# Designing a minibinder against RsmD

The target is RsmD, a 16S rRNA (guanine(966)-N(2))-methyltransferase from Mycoplasma phocimorsus, or possibly one domain of it. The site spans strands and adjoining loops, where glutamates lie among hydrophobic side chains.

Target sequence: MIKIISGELRHRKLISHINKKIRPTQHRIREAIFNYLRFNENKKRFLDLFAGTGAMGIEAVSNGYEFVDFVEKGIDICNVIKQNIDLLKLKNVNLFCKDFLDYLYLTTETYSVIFIDPPYDDISAYNKSLNIIKNRSILEPEGIVIVETRRKKDINLDGYEILSEKNYGLTTIFYLTKSFNEI

Starting design, a minibinder of 73 residues: MVEATIPYGDKELILVYDPETQTMSLNGVQMPIIRMRKQLKEEAKKMTPAEQAGLVEERKAWMARVLEARRAQ

Predicted starting complex, target first:
Amino acid sequence: MIKIISGELRHRKLISHINKKIRPTQHRIREAIFNYLRFNENKKRFLDLFAGTGAMGIEAVSNGYEFVDFVEKGIDICNVIKQNIDLLKLKNVNLFCKDFLDYLYLTTETYSVIFIDPPYDDISAYNKSLNIIKNRSILEPEGIVIVETRRKKDINLDGYEILSEKNYGLTTIFYLTKSFNEI
Amino acid sequence: MVEATIPYGDKELILVYDPETQTMSLNGVQMPIIRMRKQLKEEAKKMTPAEQAGLVEERKAWMARVLEARRAQ
């Protein structure tokens, strides 16, 4: 059972299709990320780029992000996200049932926070996401990209500055922003 | 304490990170890193190109030391 940890929807339970092959988003990591984000004053738009169950994006809604966009290519998983949006009566949310590449090339939005958590062995998804976000200026000035990975040595951080790097066993969370040298 | 001092004109920017409290300050004023970045960029508008390059280099070195100190936690 996935529960919202903080904010207006705290303790609300999410509908999930927990498959034994699909590990739930770690409660500990979601808690740590939103504790970090308490210091982020810009709560304009949050992107959950590999949304899965939508727990991260829904946590952002609960924590006062004005707009939250979910991207998820799996139809069955998208239906779960739709159910949770309806159950919780979420407003100012958009669900894009498409591949992350298609979304990143189509979007005209800019984001104050972007969360990136593809399948851990899909190094190409990490690096393409980061590269496109940089090259298309999808991240707002002083916006934050958050990357959850078990392959930190394979992630290309060119053009980004690491604000924080936290390890939780084998998992690393990077908190990134655009390089400072672009004054 | 992890410190950097960045001179420009007759002024200076003093960056401090305290690993025991995990807080940072700019010229004695505690603030989150995103606010510090914004204020440094605003102050950089008053700098010569050489001073701006020095700011970028010194801050980059300071952040590397900050991250090293955070990993020791």
């Amino acid at each position: 059972m996935i529960k919202i940890i903080s904010g207006e929807l705290r303790h609300r339970k999410l509908i999930s299709h927990i498959n034994k092959k699909i590990r739930p988003t770690q409660h500990r990591i979601r808690e740590a990320i939103f504790n970090y984000l308490r210091f982020n004053e810009n709560k304009k738009r949050f992107l959950d780029l590999f949304a899965g169950t939508g727990a991260m994006g829904i946590e952002a809604v609960s924590n006062g992000y004005e707009f939250v966009d979910f991207v998820e290519k799996g139809i069955d998983i998208c239906n779960v996200i739709k159910q949770n949006i309806d159950l919780l009566k979420l407003k100012n949310v958009n669900l894009f049932c498409k591949d992350f590449l298609d979304y990143l090339y189509l979007t005209t939005e800019t984001y104050s926070v972007i969360f990136i958590d593809p399948p851990y062995d899909d190094i190409s998804a990490y690096n393409k996401s980061l590269n496109i976000i940089k090259n298309r200026s999808i991240l707002e000035p002083e916006g934050i990209v958050i990357v959850e990975t078990r392959r930190k040595k394979d992630i290309n951080l060119d053009g980004y500055e690491i604000l924080s790097e936290k390890n939780y066993g084998l998992t690393t969370i990077f908190y990134l922003t655009k390089s400072f040298n672009e004054i | 304490m992890v410190e950097a001092t960045i001179p420009y004109g007759d002024k200076e920017l003093i960056l401090v990170y305290d690993p025991e409290t995990q807080t940072m300050s700019l010229n004695g004023v505690q603030m989150p890193i995103i606010r510090m970045r914004k204020q440094l960029k605003e102050e950089a508008k008053k700098m010569t190109p050489a001073e701006q390059a020095g700011l970028v280099e010194e801050r980059k070195a300071w952040m590397a030391r900050v991250l090293e100190a955070r990993r020791a936690q």

Two binder helices face the site, which includes target E161, I162, L163, E165, T177 and K178 in the strands, and target E41, E142 and the tail from S179 to I183 in the loops. All structures and binding effects described here are model predictions, not experimental measurements. Every replacement is made in the binder, and each candidate is built from and compared with the best design so far.

Candidate 1. R37N, K38E, R59H and L67D are made together. In helix 1, binder R37 forms salt bridges with target E142 and E161, hydrogen-bonds to the K178 backbone and lies against T177 and F180, while binder K38 touches target E142. In helix 2, R59 pairs with target E161 and touches F180, and L67 rests on target I162. The candidate is a far poorer predicted binder and cannot be placed reliably on the target. Trading positive charge for negative beside an acidic surface is a plausible cause, though no single replacement can be blamed.

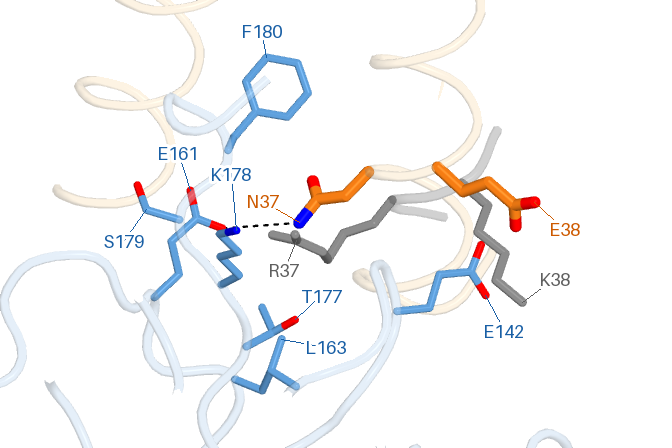
R37N and K38E near target E142, E161 and F180, with old side chains in gray, new ones in orange and target residues in blue. Here and below, any dashes link polar atoms that lie close in one sampled model; the description keeps to bonds found in a majority of the models.

Candidate 2. I34M and K41Y alter helix 1, where I34 contacts target E142, I144 and L163, and K41 forms a salt bridge with target E142 and touches F180. Predicted binding is about the same, and the starting design stays. M34 exchanges target I144 for T177, Y41 lies against target F180 and I183, and binder positions 37 and 41 both lose their salt bridges to target E142. The new packing may roughly offset the lost charge pairs.

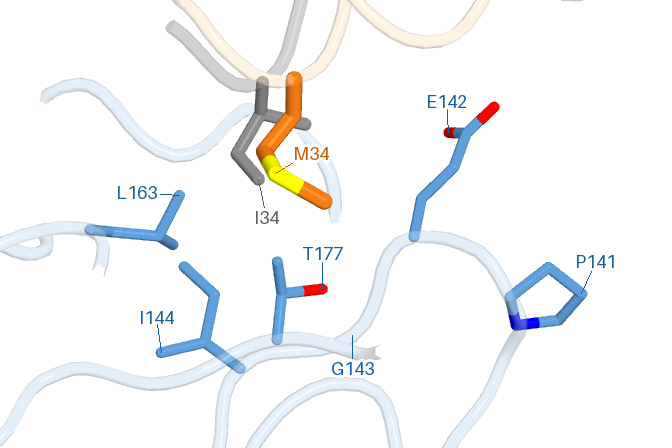
I34M among target E142, I144, L163 and T177.

Candidate 3. R59Y replaces the helix 2 arginine that pairs with target E161 and leans on F180. The result is a better predicted binder and becomes the best design so far. Y59 hydrogen-bonds to target E161 and packs against both E161 and F180, while binder K60 gains a hydrogen bond to target N181. Tyrosine seems to suit this mixed patch, offering a ring to the phenylalanine and a hydroxyl to the glutamate.

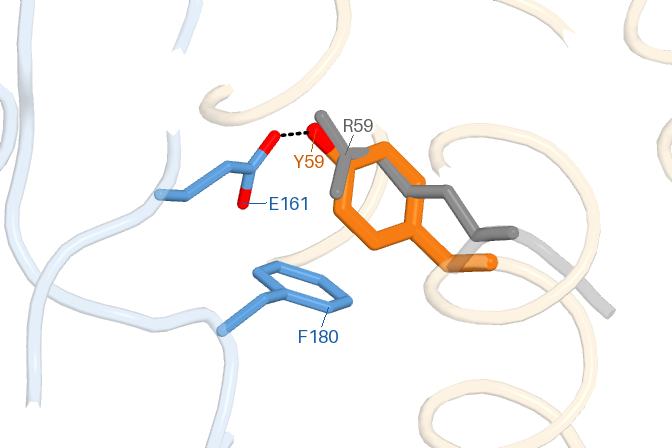
R59Y beside target E161 and F180.

Candidate 4. R35V, R37K, L55N and V56A span both helices. R35 forms a salt bridge with target E41, and R37 holds its network around target E142, E161 and K178. L55 only grazes target F180 and I183, whereas V56 sits against both and N181. A far poorer predicted binder results, with no dependable binding arrangement. Lysine keeps the charge at position 37 without arginine's flat, branched hydrogen-bonding group, but the other three replacements could also account for the decline.

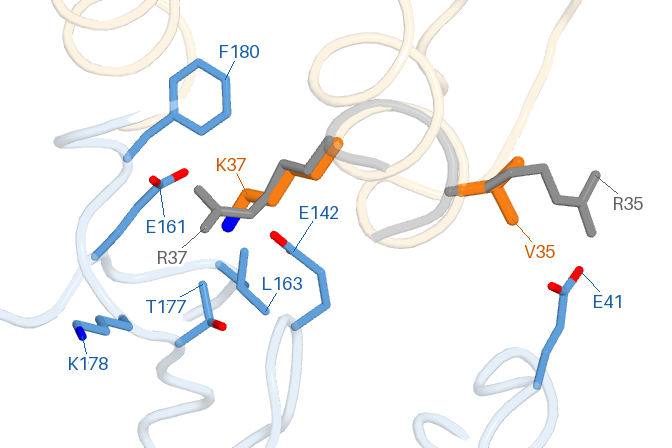
R37K and R35V laid onto the earlier design's pose, near target E41, E142 and E161.

Candidate 5. R37Q alone changes the arginine that links target E142, E161 and the K178 backbone. This is a far poorer predicted binder, and its position on the target is uncertain. Glutamine can donate hydrogen bonds, but it is shorter and uncharged, so polarity alone appears insufficient here.

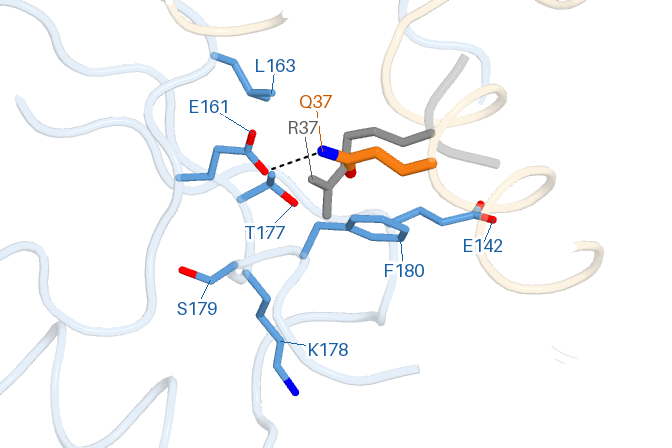
R37Q with target E142, E161, T177 and K178.

Candidate 6. R37G removes the same side chain, which also packs against target T177 and F180. Again the candidate is a far poorer predicted binder, without a trustworthy pose. The missing interactions probably matter, and glycine's flexibility may also loosen helix 1.

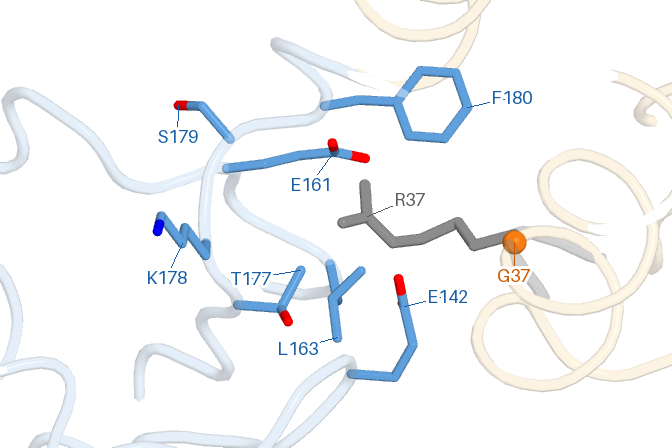
R37G laid onto the earlier design's pose, beside target E161, T177 and F180.

Candidate 7. R37A leaves a methyl group where arginine reaches target E142 and E161. It too gives a far poorer predicted binder whose contacts cannot be assigned. Because alanine favors helices, backbone flexibility is an unlikely common explanation. The three single replacements point instead to arginine's combination of reach, charge and hydrogen bonding.

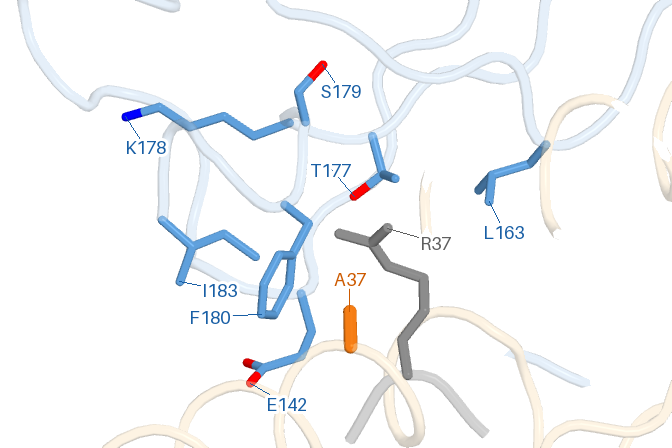
R37A near target E142, T177, K178 and F180.

Candidate 8. R37E comes with L55K, Y59Q and R70Q. Besides the R37 network, these affect L55's light contact with the target tail, Y59's contacts with target E161 and F180, and R70's hydrogen bond to the target L163 backbone. The combination is a far poorer predicted binder and yields no convincing complex. A glutamate at position 37 would likely be repelled by the target's glutamates, although its effect is not isolated.

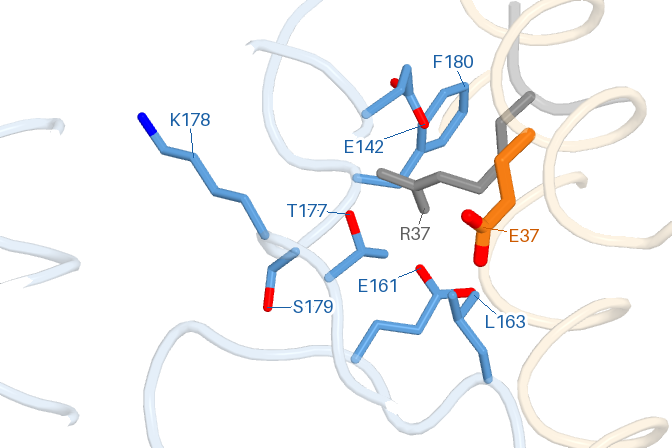
R37E laid onto the earlier design's pose, with target E142, E161 and K178.

Candidate 9. I34M and K41Y return, joined by A44M and M63R. Beforehand, I34 touches target E142, I144 and L163, K41 meets target E142 and F180, A44 touches target I183, and M63 in helix 2 rests on target L163. The candidate is a far better predicted binder, and all four replacements are carried forward. M34 contacts target E142, L163 and T177. Y41 and M44 both cover target F180 and I183, the tyrosine also bonding to the N181 backbone and the methionine reaching E182. R63 forms a salt bridge with target E161 and hydrogen bonds to the I162 and L163 backbone. Binder K45 and Q52 gain tail contacts, while R37 stops packing against target E142. Since the first two replacements made little difference in candidate 2, the gain may come from A44M, M63R or the combination in a design now carrying Y59.

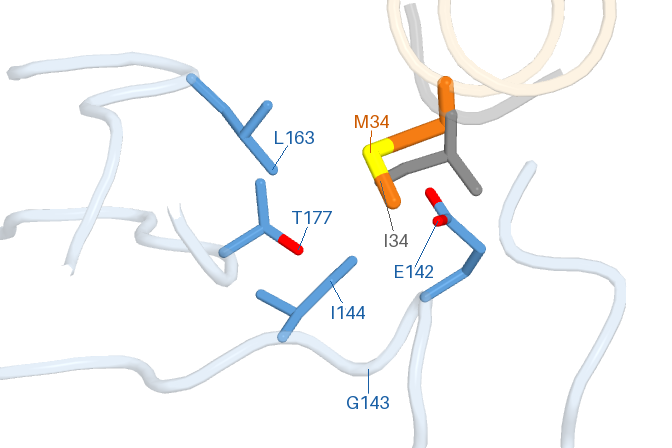
I34M beside target E142, I144, L163 and T177.

Candidate 10. Q52M changes a helix 2 glutamine that lies against target E182 and hydrogen-bonds to the I183 backbone. The outcome is a far poorer predicted binder, with no well-defined placement. Methionine is similar in size but lacks the amide, suggesting that a polar bond to the end of the target chain helps secure the tail.

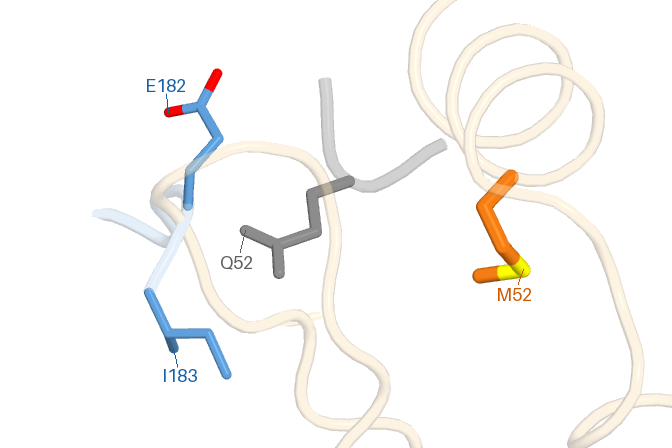
Q52M laid onto the earlier design's pose, next to target E182 and I183.

Candidate 11. R63Y replaces the arginine that pairs with target E161 and bonds to the I162 and L163 backbone. This candidate is a poorer predicted binder. Y63 keeps the packing against target E161 and the I162 bond, but loses the salt bridge and the L163 bond. Binder Q52 and L67 also lose packing against target E182 and I162, respectively. The exchange that helps at position 59 thus hurts here, probably because this position uses arginine's charge and multiple hydrogen-bond donors.

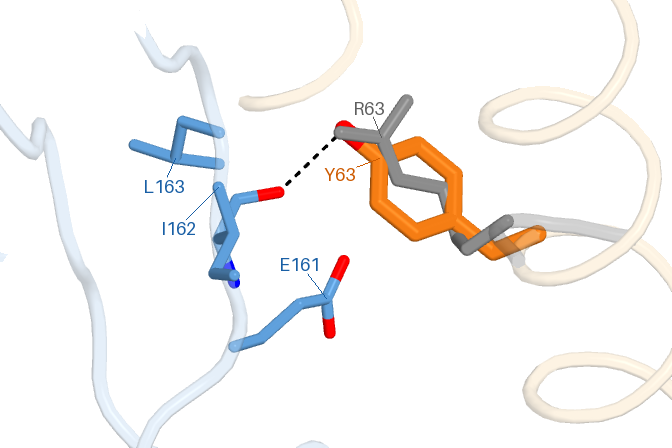
R63Y along target E161, I162 and L163.

Candidate 12. I33M, A53Y, L67R and R71L are combined. I33 touches target L163, A53 brushes target E182, L67 rests on target I162, and R71 forms a salt bridge with target E165. Together they make a far poorer predicted binder. M33 and Y53 keep much the same contacts, but R67 and L71 make no lasting ones, and Q52 loses its packing against target E182. Reversing the hydrophobic and charged positions late in helix 2 is the likeliest cause, though it is not tested separately.

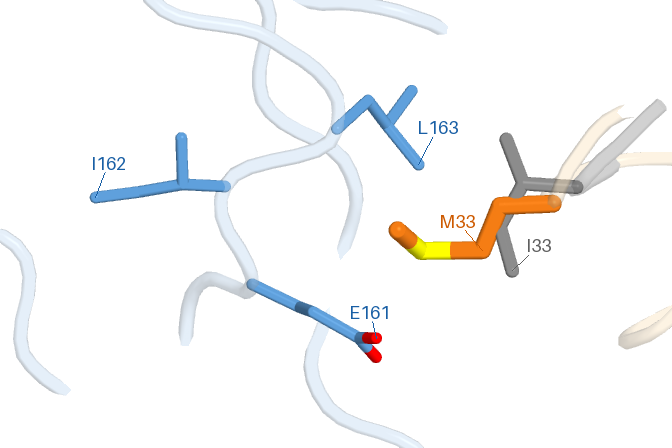
I33M near target E161, I162 and L163.

Candidate 13. V2I and A53K change a valine in the binder's first strand, which has no stable target contact, and the alanine that brushes target E182. The pair produces a better predicted binder, now the best design so far. I2 still has no stable contact and K53 only skims target E182, so the contacts do not explain the gain. Longer-range attraction to the acidic surface or better packing within the binder is possible.

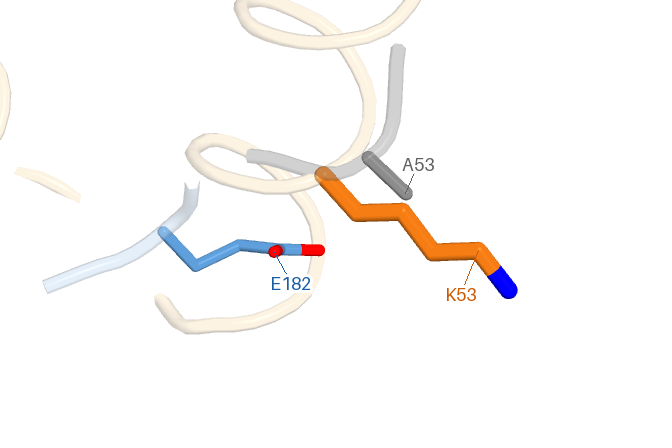
A53K beside target E182.

Candidate 14. Y41K, M44A and K53A restore starting residues, and T48N changes a loop residue with no steady target partner. Y41 and M44 cover the target tail, and K53 sits at its edge. The candidate proves a far poorer predicted binder. K41 and R37 regain salt bridges to target E142, but the bond to the target N181 backbone disappears, A44 reaches only target I183, and binder K45 and Q52 lose their tail contacts. Enclosing the tail appears to be worth more than pairing with target E142.

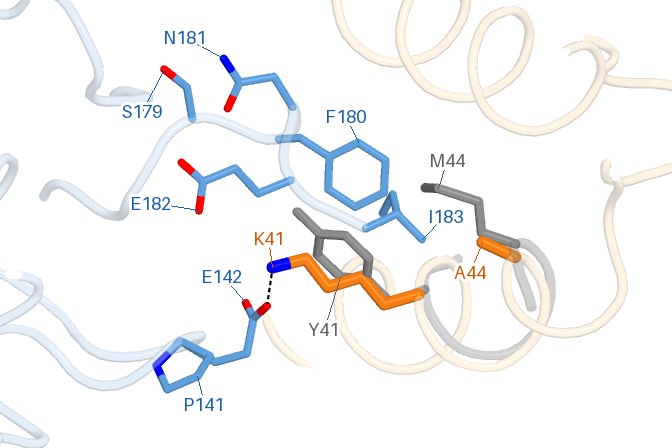
Y41K and M44A with target E142 and the segment from S179 to I183.

Candidate 15. Y41N alone replaces the tyrosine that packs against target F180 and I183 and bonds to the N181 backbone. This one change makes a far poorer predicted binder. N41 retains only the contact with target F180, and binder M44, K45 and Q52 each lose some tail packing. The large ring probably helps position the tail for its neighbors.

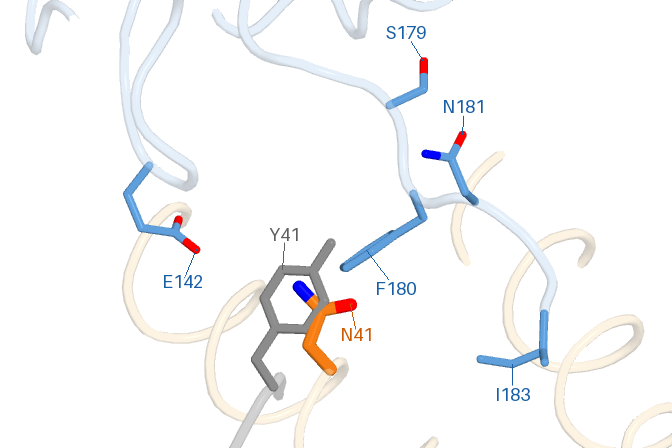
Y41N near target F180, N181 and I183.

Candidate 16. R35K changes the helix 1 arginine that forms a salt bridge with target E41. The candidate is a comparable predicted binder, and R35 is kept. K35 has no persistent target contact, while R37 regains its salt bridge to target E142. Either the bridge to target E41 contributes little, or the regained one compensates.

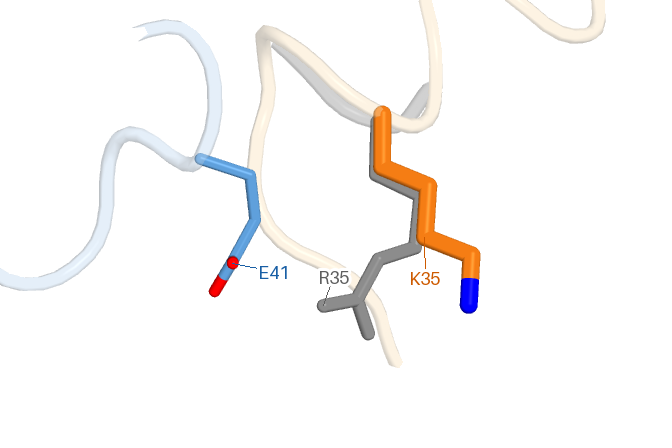
R35K with target E41.

The best design overall is candidate 13, which carries V2I, I34M, K41Y, A44M, A53K, R59Y and M63R. It is a far better predicted binder than the starting design, and its interface is modelled with confidence.

Final sequence: MIEATIPYGDKELILVYDPETQTMSLNGVQMPIMRMRKQLYEEMKKMTPAEQKGLVEEYKAWRARVLEARRAQ

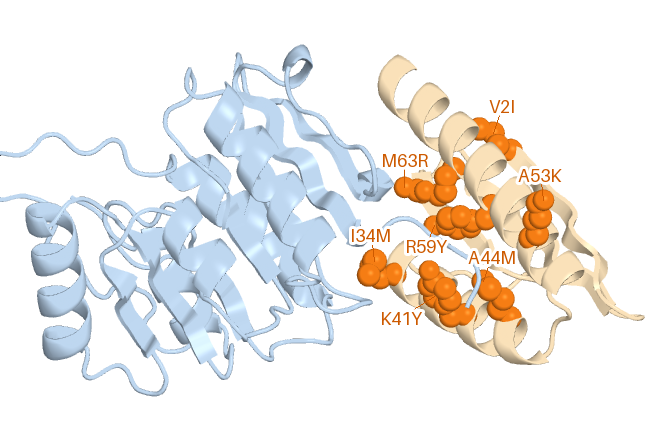
The whole final complex, with the target in pale blue, the binder in pale orange and side chains that differ from the start as orange spheres.

Along the target's strands, the predictions favor surrounding E161 with arginines at binder positions 37 and 63, both also bonding to the target backbone, and a tyrosine at 59. Hydrophobic residues at 33 and 34 cover target L163. Leucine at 67 and arginine at 71 match target I162 and E165, although the evidence for these comes only from combined replacements.

At the target's tail, the predictions favor a large aromatic side chain that can hydrogen-bond, as in binder Y41, and an amide at position 52. Binder L40, M44, L55 and V56 supply further hydrophobic packing around target F180. Position 35 tolerates lysine, and salt bridges to target E142 appear dispensable when the tail is well covered. The changes to avoid, by these predictions, are shortening or neutralizing R37, trading R63 for an uncharged ring, shrinking Y41 and making position 52 nonpolar.